The surface we are looking at runs from the ends of two helices, through a pair of loops, onto the edge of a beta sheet, and it mixes greasy side chains with charged ones. It belongs to the double-stranded RNA-binding domain of ribonuclease 3 from Dehalococcoides mccartyi, and the binder that covers it is a nanobody of 125 residues.

Here is the target: DYKSRLQELIQAQLQLTPRYRITNFSGPEHNRLFIAEVYAEDRVFAEGSGRSKKEAETNAAKVALQQFEN

And here is the starting nanobody: EVQLVESGGGLVQPGGSLRLSCAASGVTESFFLAGWFRQAPGKGREFVATHLTSDDGDRTNYADSVKGRFTISRDNAGNSVYLQMNSLRAEDTAVYYCLFVSTSSRRRGTVYQYWGQGTQVTVSS

The predicted pose of the binder on its target:
């Protein structure tokens, strides 16, 4: 839901489409921590972490959304 | 501190032209996006035009309602953005806001948005 909300806002305000990538992970295989970035046009809007790639991306989207909601 | 000064608005007859300017001062990070938005009475803020700077070159985008009539441009330093408005219509009446967007070179994942104070454009007979 945060990813969809961010896409709506970024397209409306900036005419950009956000993209996601995993930039790092760490920890033992039973307890991985993933780091994701959300970006557009080679500019990073936010970073997020999570126990899965999806969770990390969702958390990155949440942080980005907070920066753009004014 | 970044400060934006908008100018160039006013009252004009249908078919006329205006040129809006927005200048940023106190800039420490380059803007990758500059744009114009407008808000008519009783409506939400709507997109008008953007200018995007990227490694693959610059791109412009326009709302369908203004394509062919409005042209966005920037100065070479990228700290001023302009909107040339031709063939103005009554429905172009609105407060126009400039927008600059940058990302921090010091804190990855940090976005800065800078909105102008707004300038009134009124298209009336």

Nothing here has been measured: every structure and every binding outcome is a prediction. We number the nanobody sequentially rather than by an antibody scheme. Each step mutates the current lead, initially the starting design, and is compared with it.

We begin with V111N, in CDR3. The binder's V111 rests against the target's F45, Q67 and F68 and makes a backbone hydrogen bond to Q67. This binder is predicted to bind far more weakly than the current lead. It has no reliable pose, so there are no new contacts to read, but a polar amide is probably a poor partner for two aromatic rings.

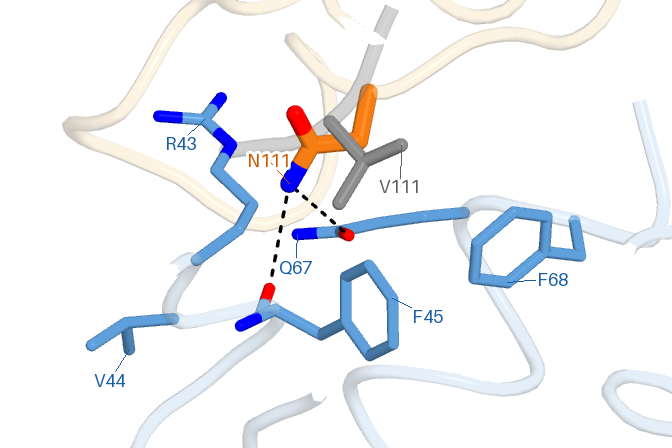
V111N beside target F45, Q67 and F68, with the old side chain gray, the new one orange and the target's residues blue. In every panel, a dashed line is a polar contact in that particular model; only those that persist from model to model count as bonds in the text.

Next come F32Y, R108N and V111W together. The binder's F32 lies against target R43 and F45, its R108 forms a salt bridge with E37 and touches V44, and V111 sits by F45 and F68. With these mutations, predicted affinity slips, and the pose becomes uncertain. Losing the salt bridge could matter, as could crowding from tryptophan, but we cannot separate the three changes.

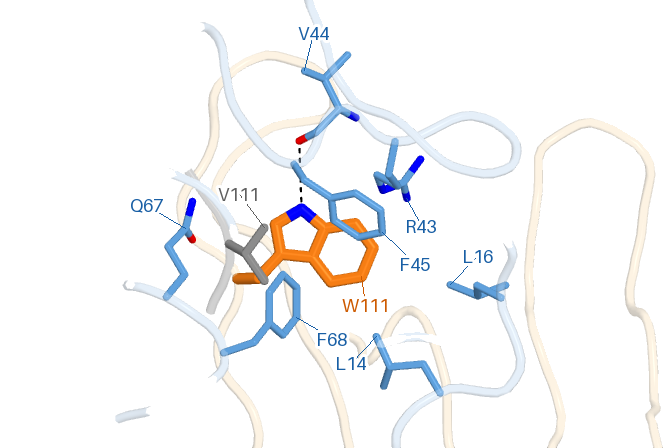
V111W with target F45, Q67, F68 and their neighbors.

Now take V111T alone, again replacing the valine that meets target F45 and F68. The variant's computed affinity sinks far below the current lead's, and no dependable pose emerges. Threonine has nearly valine's shape, with a hydroxyl in place of a methyl, which suggests that this spot needs nonpolar character as well as fit.

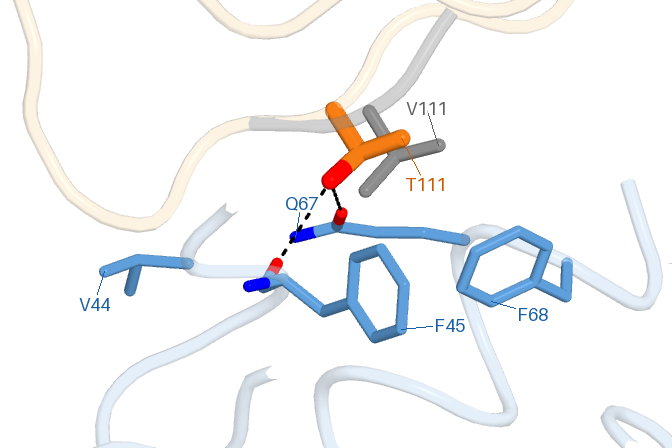
V111T near target V44, F45, Q67 and F68.

We then evaluate R107G, T110I and V111I. In the binder, R107 has no lasting target contact, T110 grazes target V44, F45 and Q67, and V111 nestles beside it. This binder is expected to bind much more weakly, and its placement is unresolved. Isoleucine may be too large at either position, or glycine may loosen the loop; none can be blamed individually.

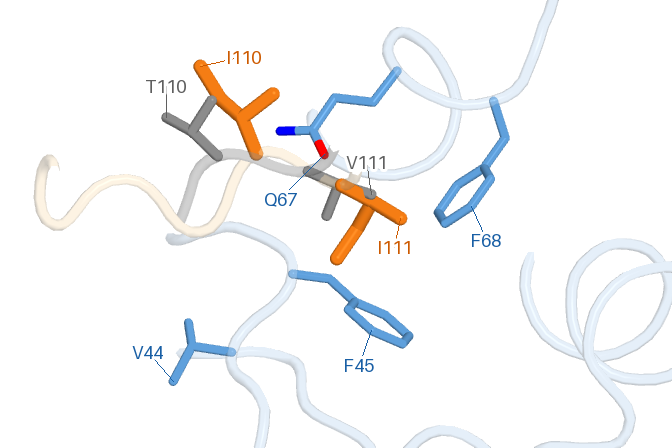
V111I and T110I beside target V44, F45, Q67 and F68.

The next step combines L33Q, L99I and T110L. The binder's L33 leans on target L14, while L99 only brushes Q13 and L14, and T110 brushes V44, F45 and Q67. Where these mutations are made, modelled affinity falls steeply, with no trustworthy pose. A polar glutamine facing the target's leucine is one plausible cause among the three.

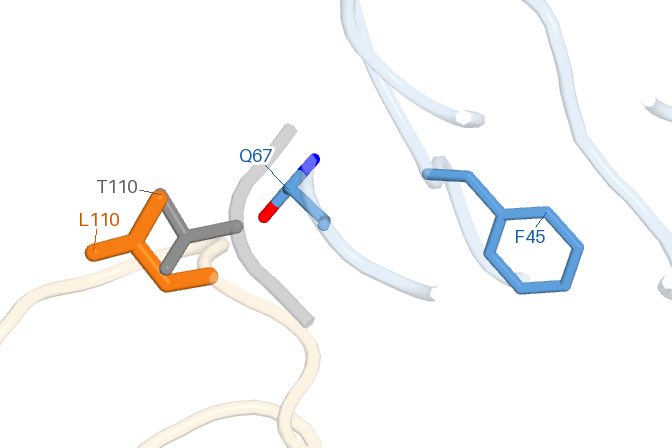
T110L laid onto the earlier design's pose, near target F45 and Q67.

In CDR1, F32L replaces the ring that lies against target R43 and F45. This variant's predicted affinity drops well below the current lead's, and its docking is uncertain. Leucine is still hydrophobic, so the site probably wants the broad, flat face of a ring, which suits both arginine and phenylalanine as neighbors.

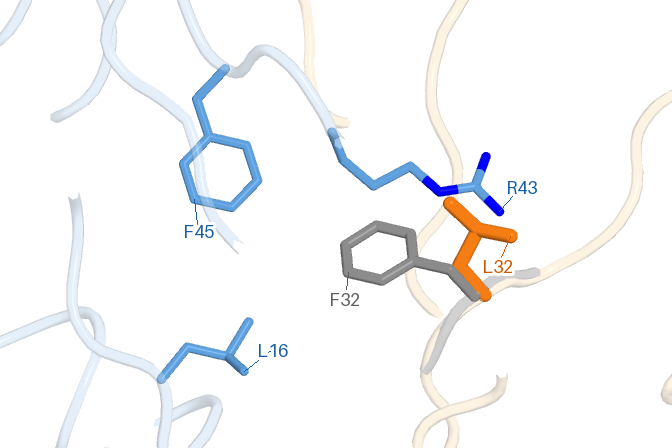
F32L overlaid on the earlier pose, with target L16, R43 and F45.

Now consider Q113N. The binder's Q113 touches target F68 and hydrogen-bonds to its backbone. This binder is predicted to bind far more weakly, without a settled pose. Asparagine offers the same amide on a chain one carbon shorter, so the likely problem is reach.

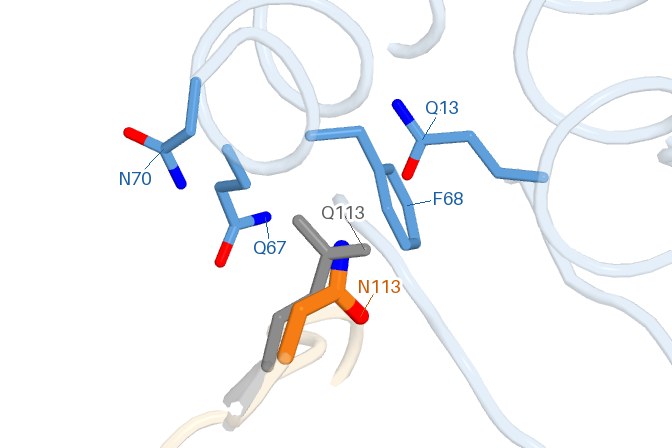
Q113N placed on the earlier pose, near target Q13, Q67, F68 and N70.

We return to the binder's F32, and its contact with target R43 and F45, for F32N. With this mutation, computed affinity falls sharply, and the complex cannot be placed with confidence. Asparagine, like leucine, lacks the ring, and it presumably suffers further for being polar.

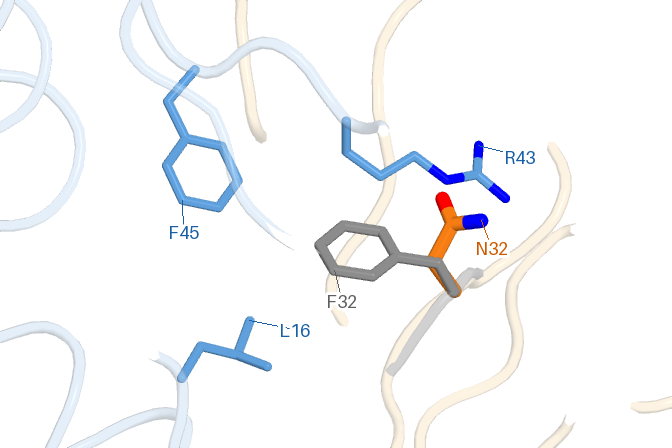
F32N laid onto the earlier pose, beside target L16, R43 and F45.

T53S and T103S each remove a methyl group. The binder's T53 skims target R43, and its T103 skims R43, V44 and F45. The variant's predicted affinity sinks far below the current lead's, and there is no reliable pose. Such light contacts do not explain the loss, though either threonine might help hold its loop in shape.

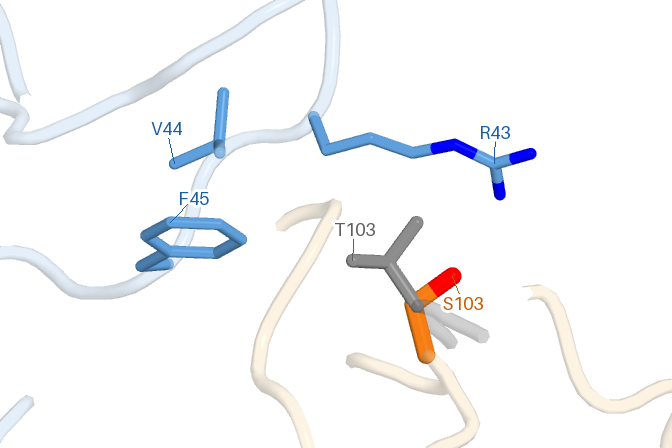
T103S next to target R43, V44 and F45.

In CDR2 we evaluate L52W, where the leucine sits against target L16 and E41. This binder is expected to bind much more weakly, and its pose is in doubt. The large indole probably finds too little room between those residues.

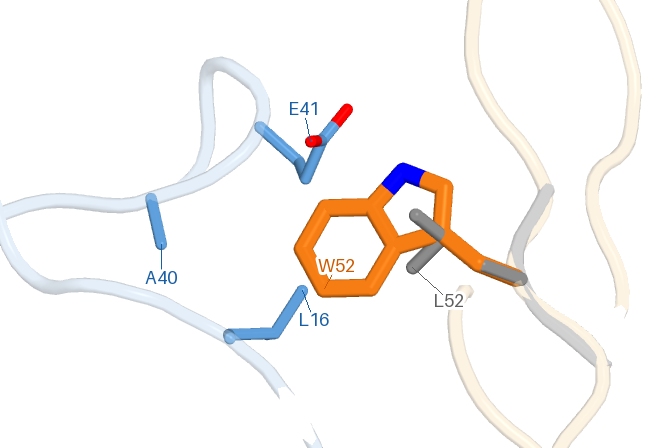
L52W overlaid on the earlier pose, with target L16, A40 and E41.

Next is L33F, at the binder leucine that leans on target L14. Where this mutation is made, predicted affinity climbs. The phenylalanine keeps L14 and also reaches Q13, so the larger nonpolar surface seems to cover more of the helix end. L33F is carried forward in the current lead.

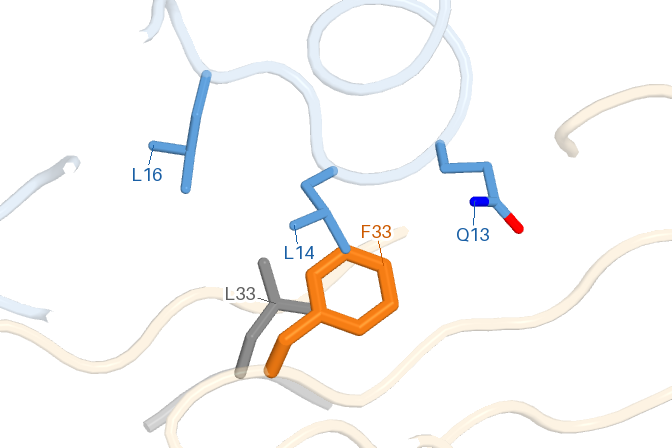
L33F beside target Q13, L14 and L16.

S30D changes a CDR1 serine that has no steady hold on the target. The variant's computed affinity stays about level with the current lead's. The aspartate does form a salt bridge with target R43, but at an exposed edge, competition from water may cancel the benefit. The lead keeps its serine.

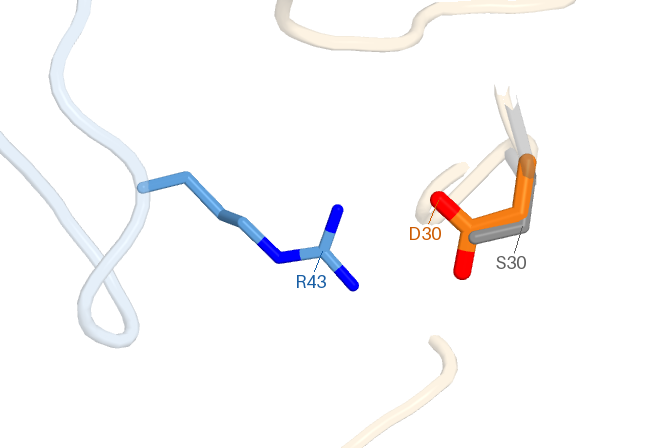
S30D and target R43.

Now we pair F33V with D55K. The binder's F33 touches target Q13 and L14; its D55 has no steady contact in this lead, though in the starting design it lay near the like-charged D42. This binder is predicted to bind more strongly than the current lead. V33 retains only L14, K55 forms a salt bridge with D42, and the binder's T103 gains a hydrogen bond to R43. The charge reversal is an attractive explanation, but it is not tested alone. Both mutations are carried forward.

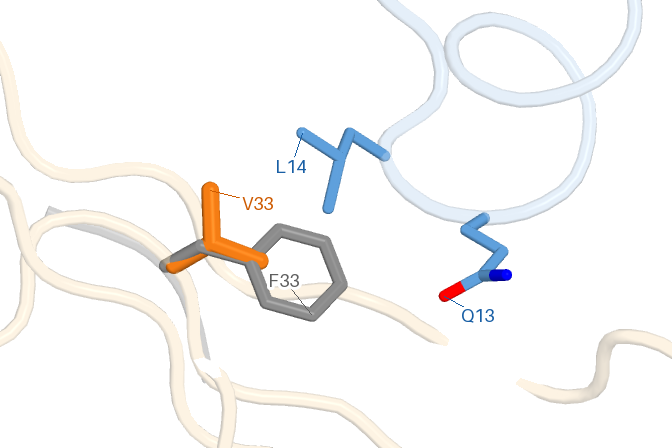
F33V near target Q13 and L14.

L52D revisits the binder leucine that touches target L16 and E41. With this mutation, modelled affinity plunges, and no convincing pose remains. A carboxylate here would probably be repelled by E41 while offering little to L16.

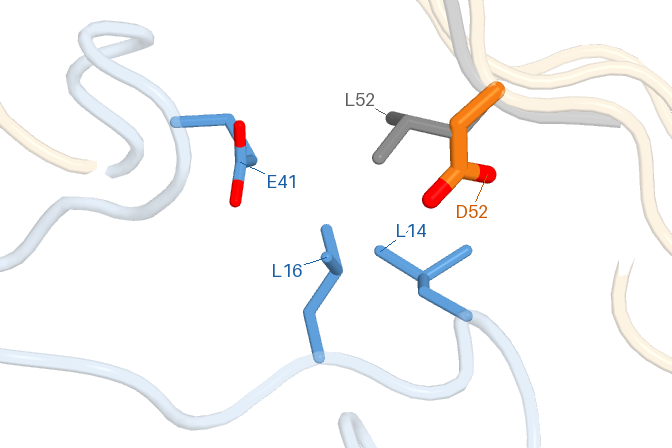
L52D placed on the earlier pose, with target L14, L16 and E41.

R108Y replaces the binder arginine that pairs with target E37 and touches V44, close to the positive R21. The variant's predicted affinity sinks far below the current lead's. Tyrosine hydrogen-bonds to E37 and lies against E37, V44 and E47, but the salt bridge is gone, and the binder's T103 loses contact with F45. The charge pair appears to be worth more than the new packing and the relief from R21.

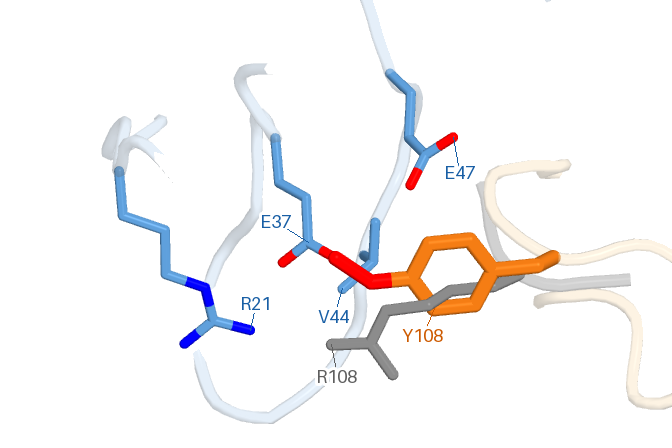
R108Y among target R21, E37, V44 and E47.

We next evaluate S30Q, F32Q and G109W. The binder's S30 now grazes target R43, F32 lies against R43 and F45, and G109 makes a backbone hydrogen bond to Q67. This binder is predicted to bind far more weakly, with its position unresolved. Removing the ring at 32 fits the earlier losses, but a tryptophan in place of glycine could also disrupt CDR3.

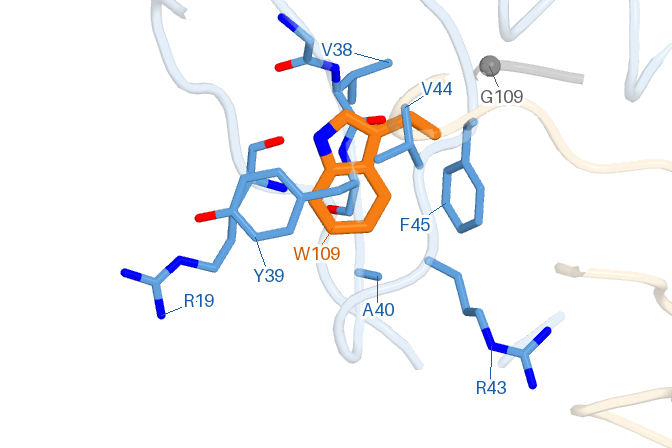
G109W laid onto the earlier pose, near target E37, Y39, R43, V44 and F45.

T110V alters the binder threonine that brushes target V44, F45 and Q67. Where this mutation is made, computed affinity is essentially preserved. Valine brushes the same residues, so the hydroxyl seems to matter little here, in contrast to the same swap in reverse at 111. The lead keeps T110.

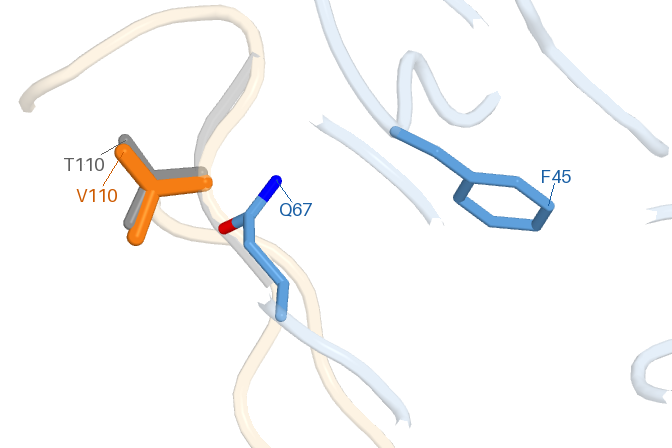
T110V beside target F45 and Q67.

Now come V33F, L52S and S54G. The binder's V33 touches target L14, L52 touches L16 and E41, and S54 only skims E41. The variant's predicted affinity rises above the current lead's. F33 rests on L14, G54 still skims E41, and S52 keeps both of leucine's partners while adding a hydrogen bond to E41. Elsewhere the binder's F32 gains contact with E41, K55 with D42, and L99 with Q13. A small, neutral hydrogen-bond donor may suit position 52 where bulk and negative charge do not, although the credit belongs to the set. All three are carried forward.

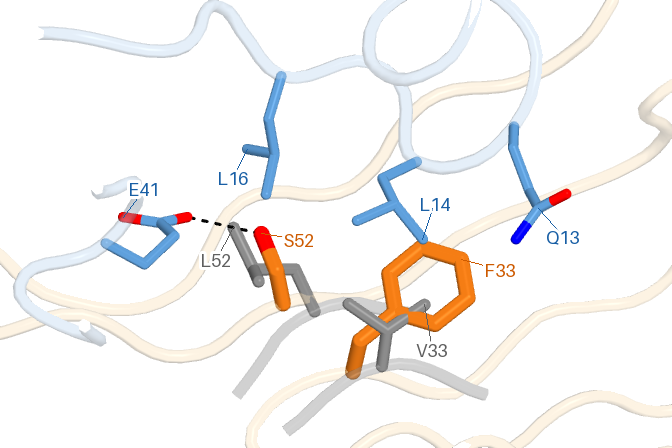
L52S and V33F with target Q13, L14, L16 and E41.

Then we take T50I with L99A. The binder's T50 sits against target Q15, and its L99 against Q13. This binder is expected to bind much more weakly, and it has no dependable pose. Isoleucine might crowd Q15, or alanine might leave a gap beside Q13; the pair does not tell us which.

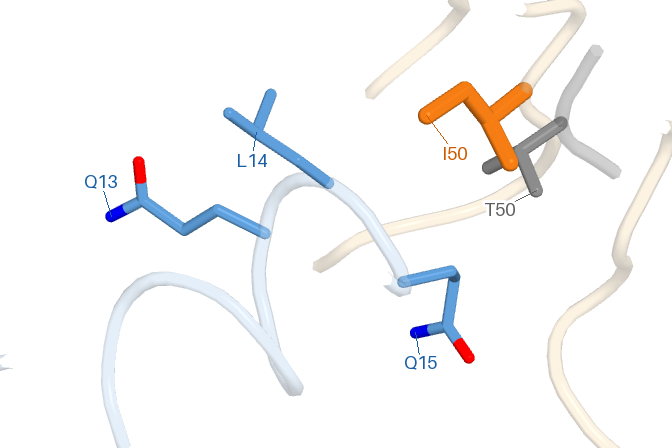
T50I near target Q13, L14 and Q15.

The best design overall is therefore the lead carrying L33F, L52S, S54G and D55K. It is predicted to bind far more strongly than the start, with a confidently modelled interface.

Its sequence is: EVQLVESGGGLVQPGGSLRLSCAASGVTESFFFAGWFRQAPGKGREFVATHSTGKDGDRTNYADSVKGRFTISRDNAGNSVYLQMNSLRAEDTAVYYCLFVSTSSRRRGTVYQYWGQGTQVTVSS

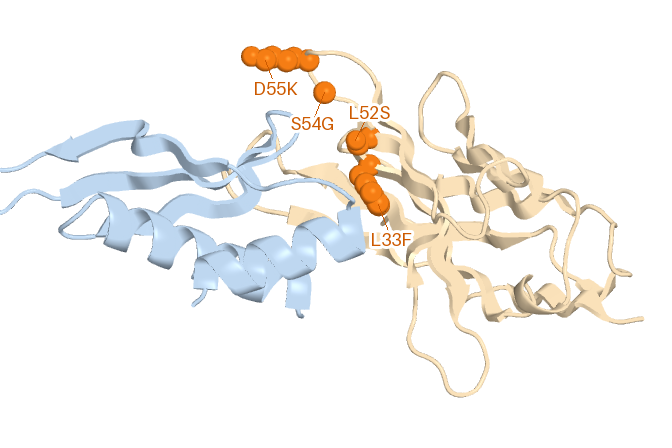
The whole final complex, with the target pale blue, the binder pale orange and the side chains that differ from the start as orange spheres.

So what does this target want? Around its F45, Q67 and F68, the predictions favor a compact nonpolar valine at binder position 111, a glutamine at 113 long enough to reach the helix backbone, and a phenylalanine at 32 against R43 and F45. Binder G109 and T103 add hydrogen bonds to Q67 and R43 and seem worth keeping, though neither is changed alone. At the other helix, the predictions favor a nonpolar residue at 33 over target L14, with phenylalanine ahead of leucine, while the binder's F37 and L99 meet Q13 and its F47, T50 and N61 meet Q15.

For the target's acidic residues, the favored design offers positive or hydrogen-bonding partners: R108 for E37, R59 and a small serine at 52 for E41, and K55 beside D42. The predictions argue against polar residues at 111, losing the ring at 32, shortening 113, putting tryptophan or a negative charge at 52, and trading the salt bridge at 108 for aromatic packing. At the margins, an extra salt bridge from 30 or a valine at 110 brings no clear predicted gain.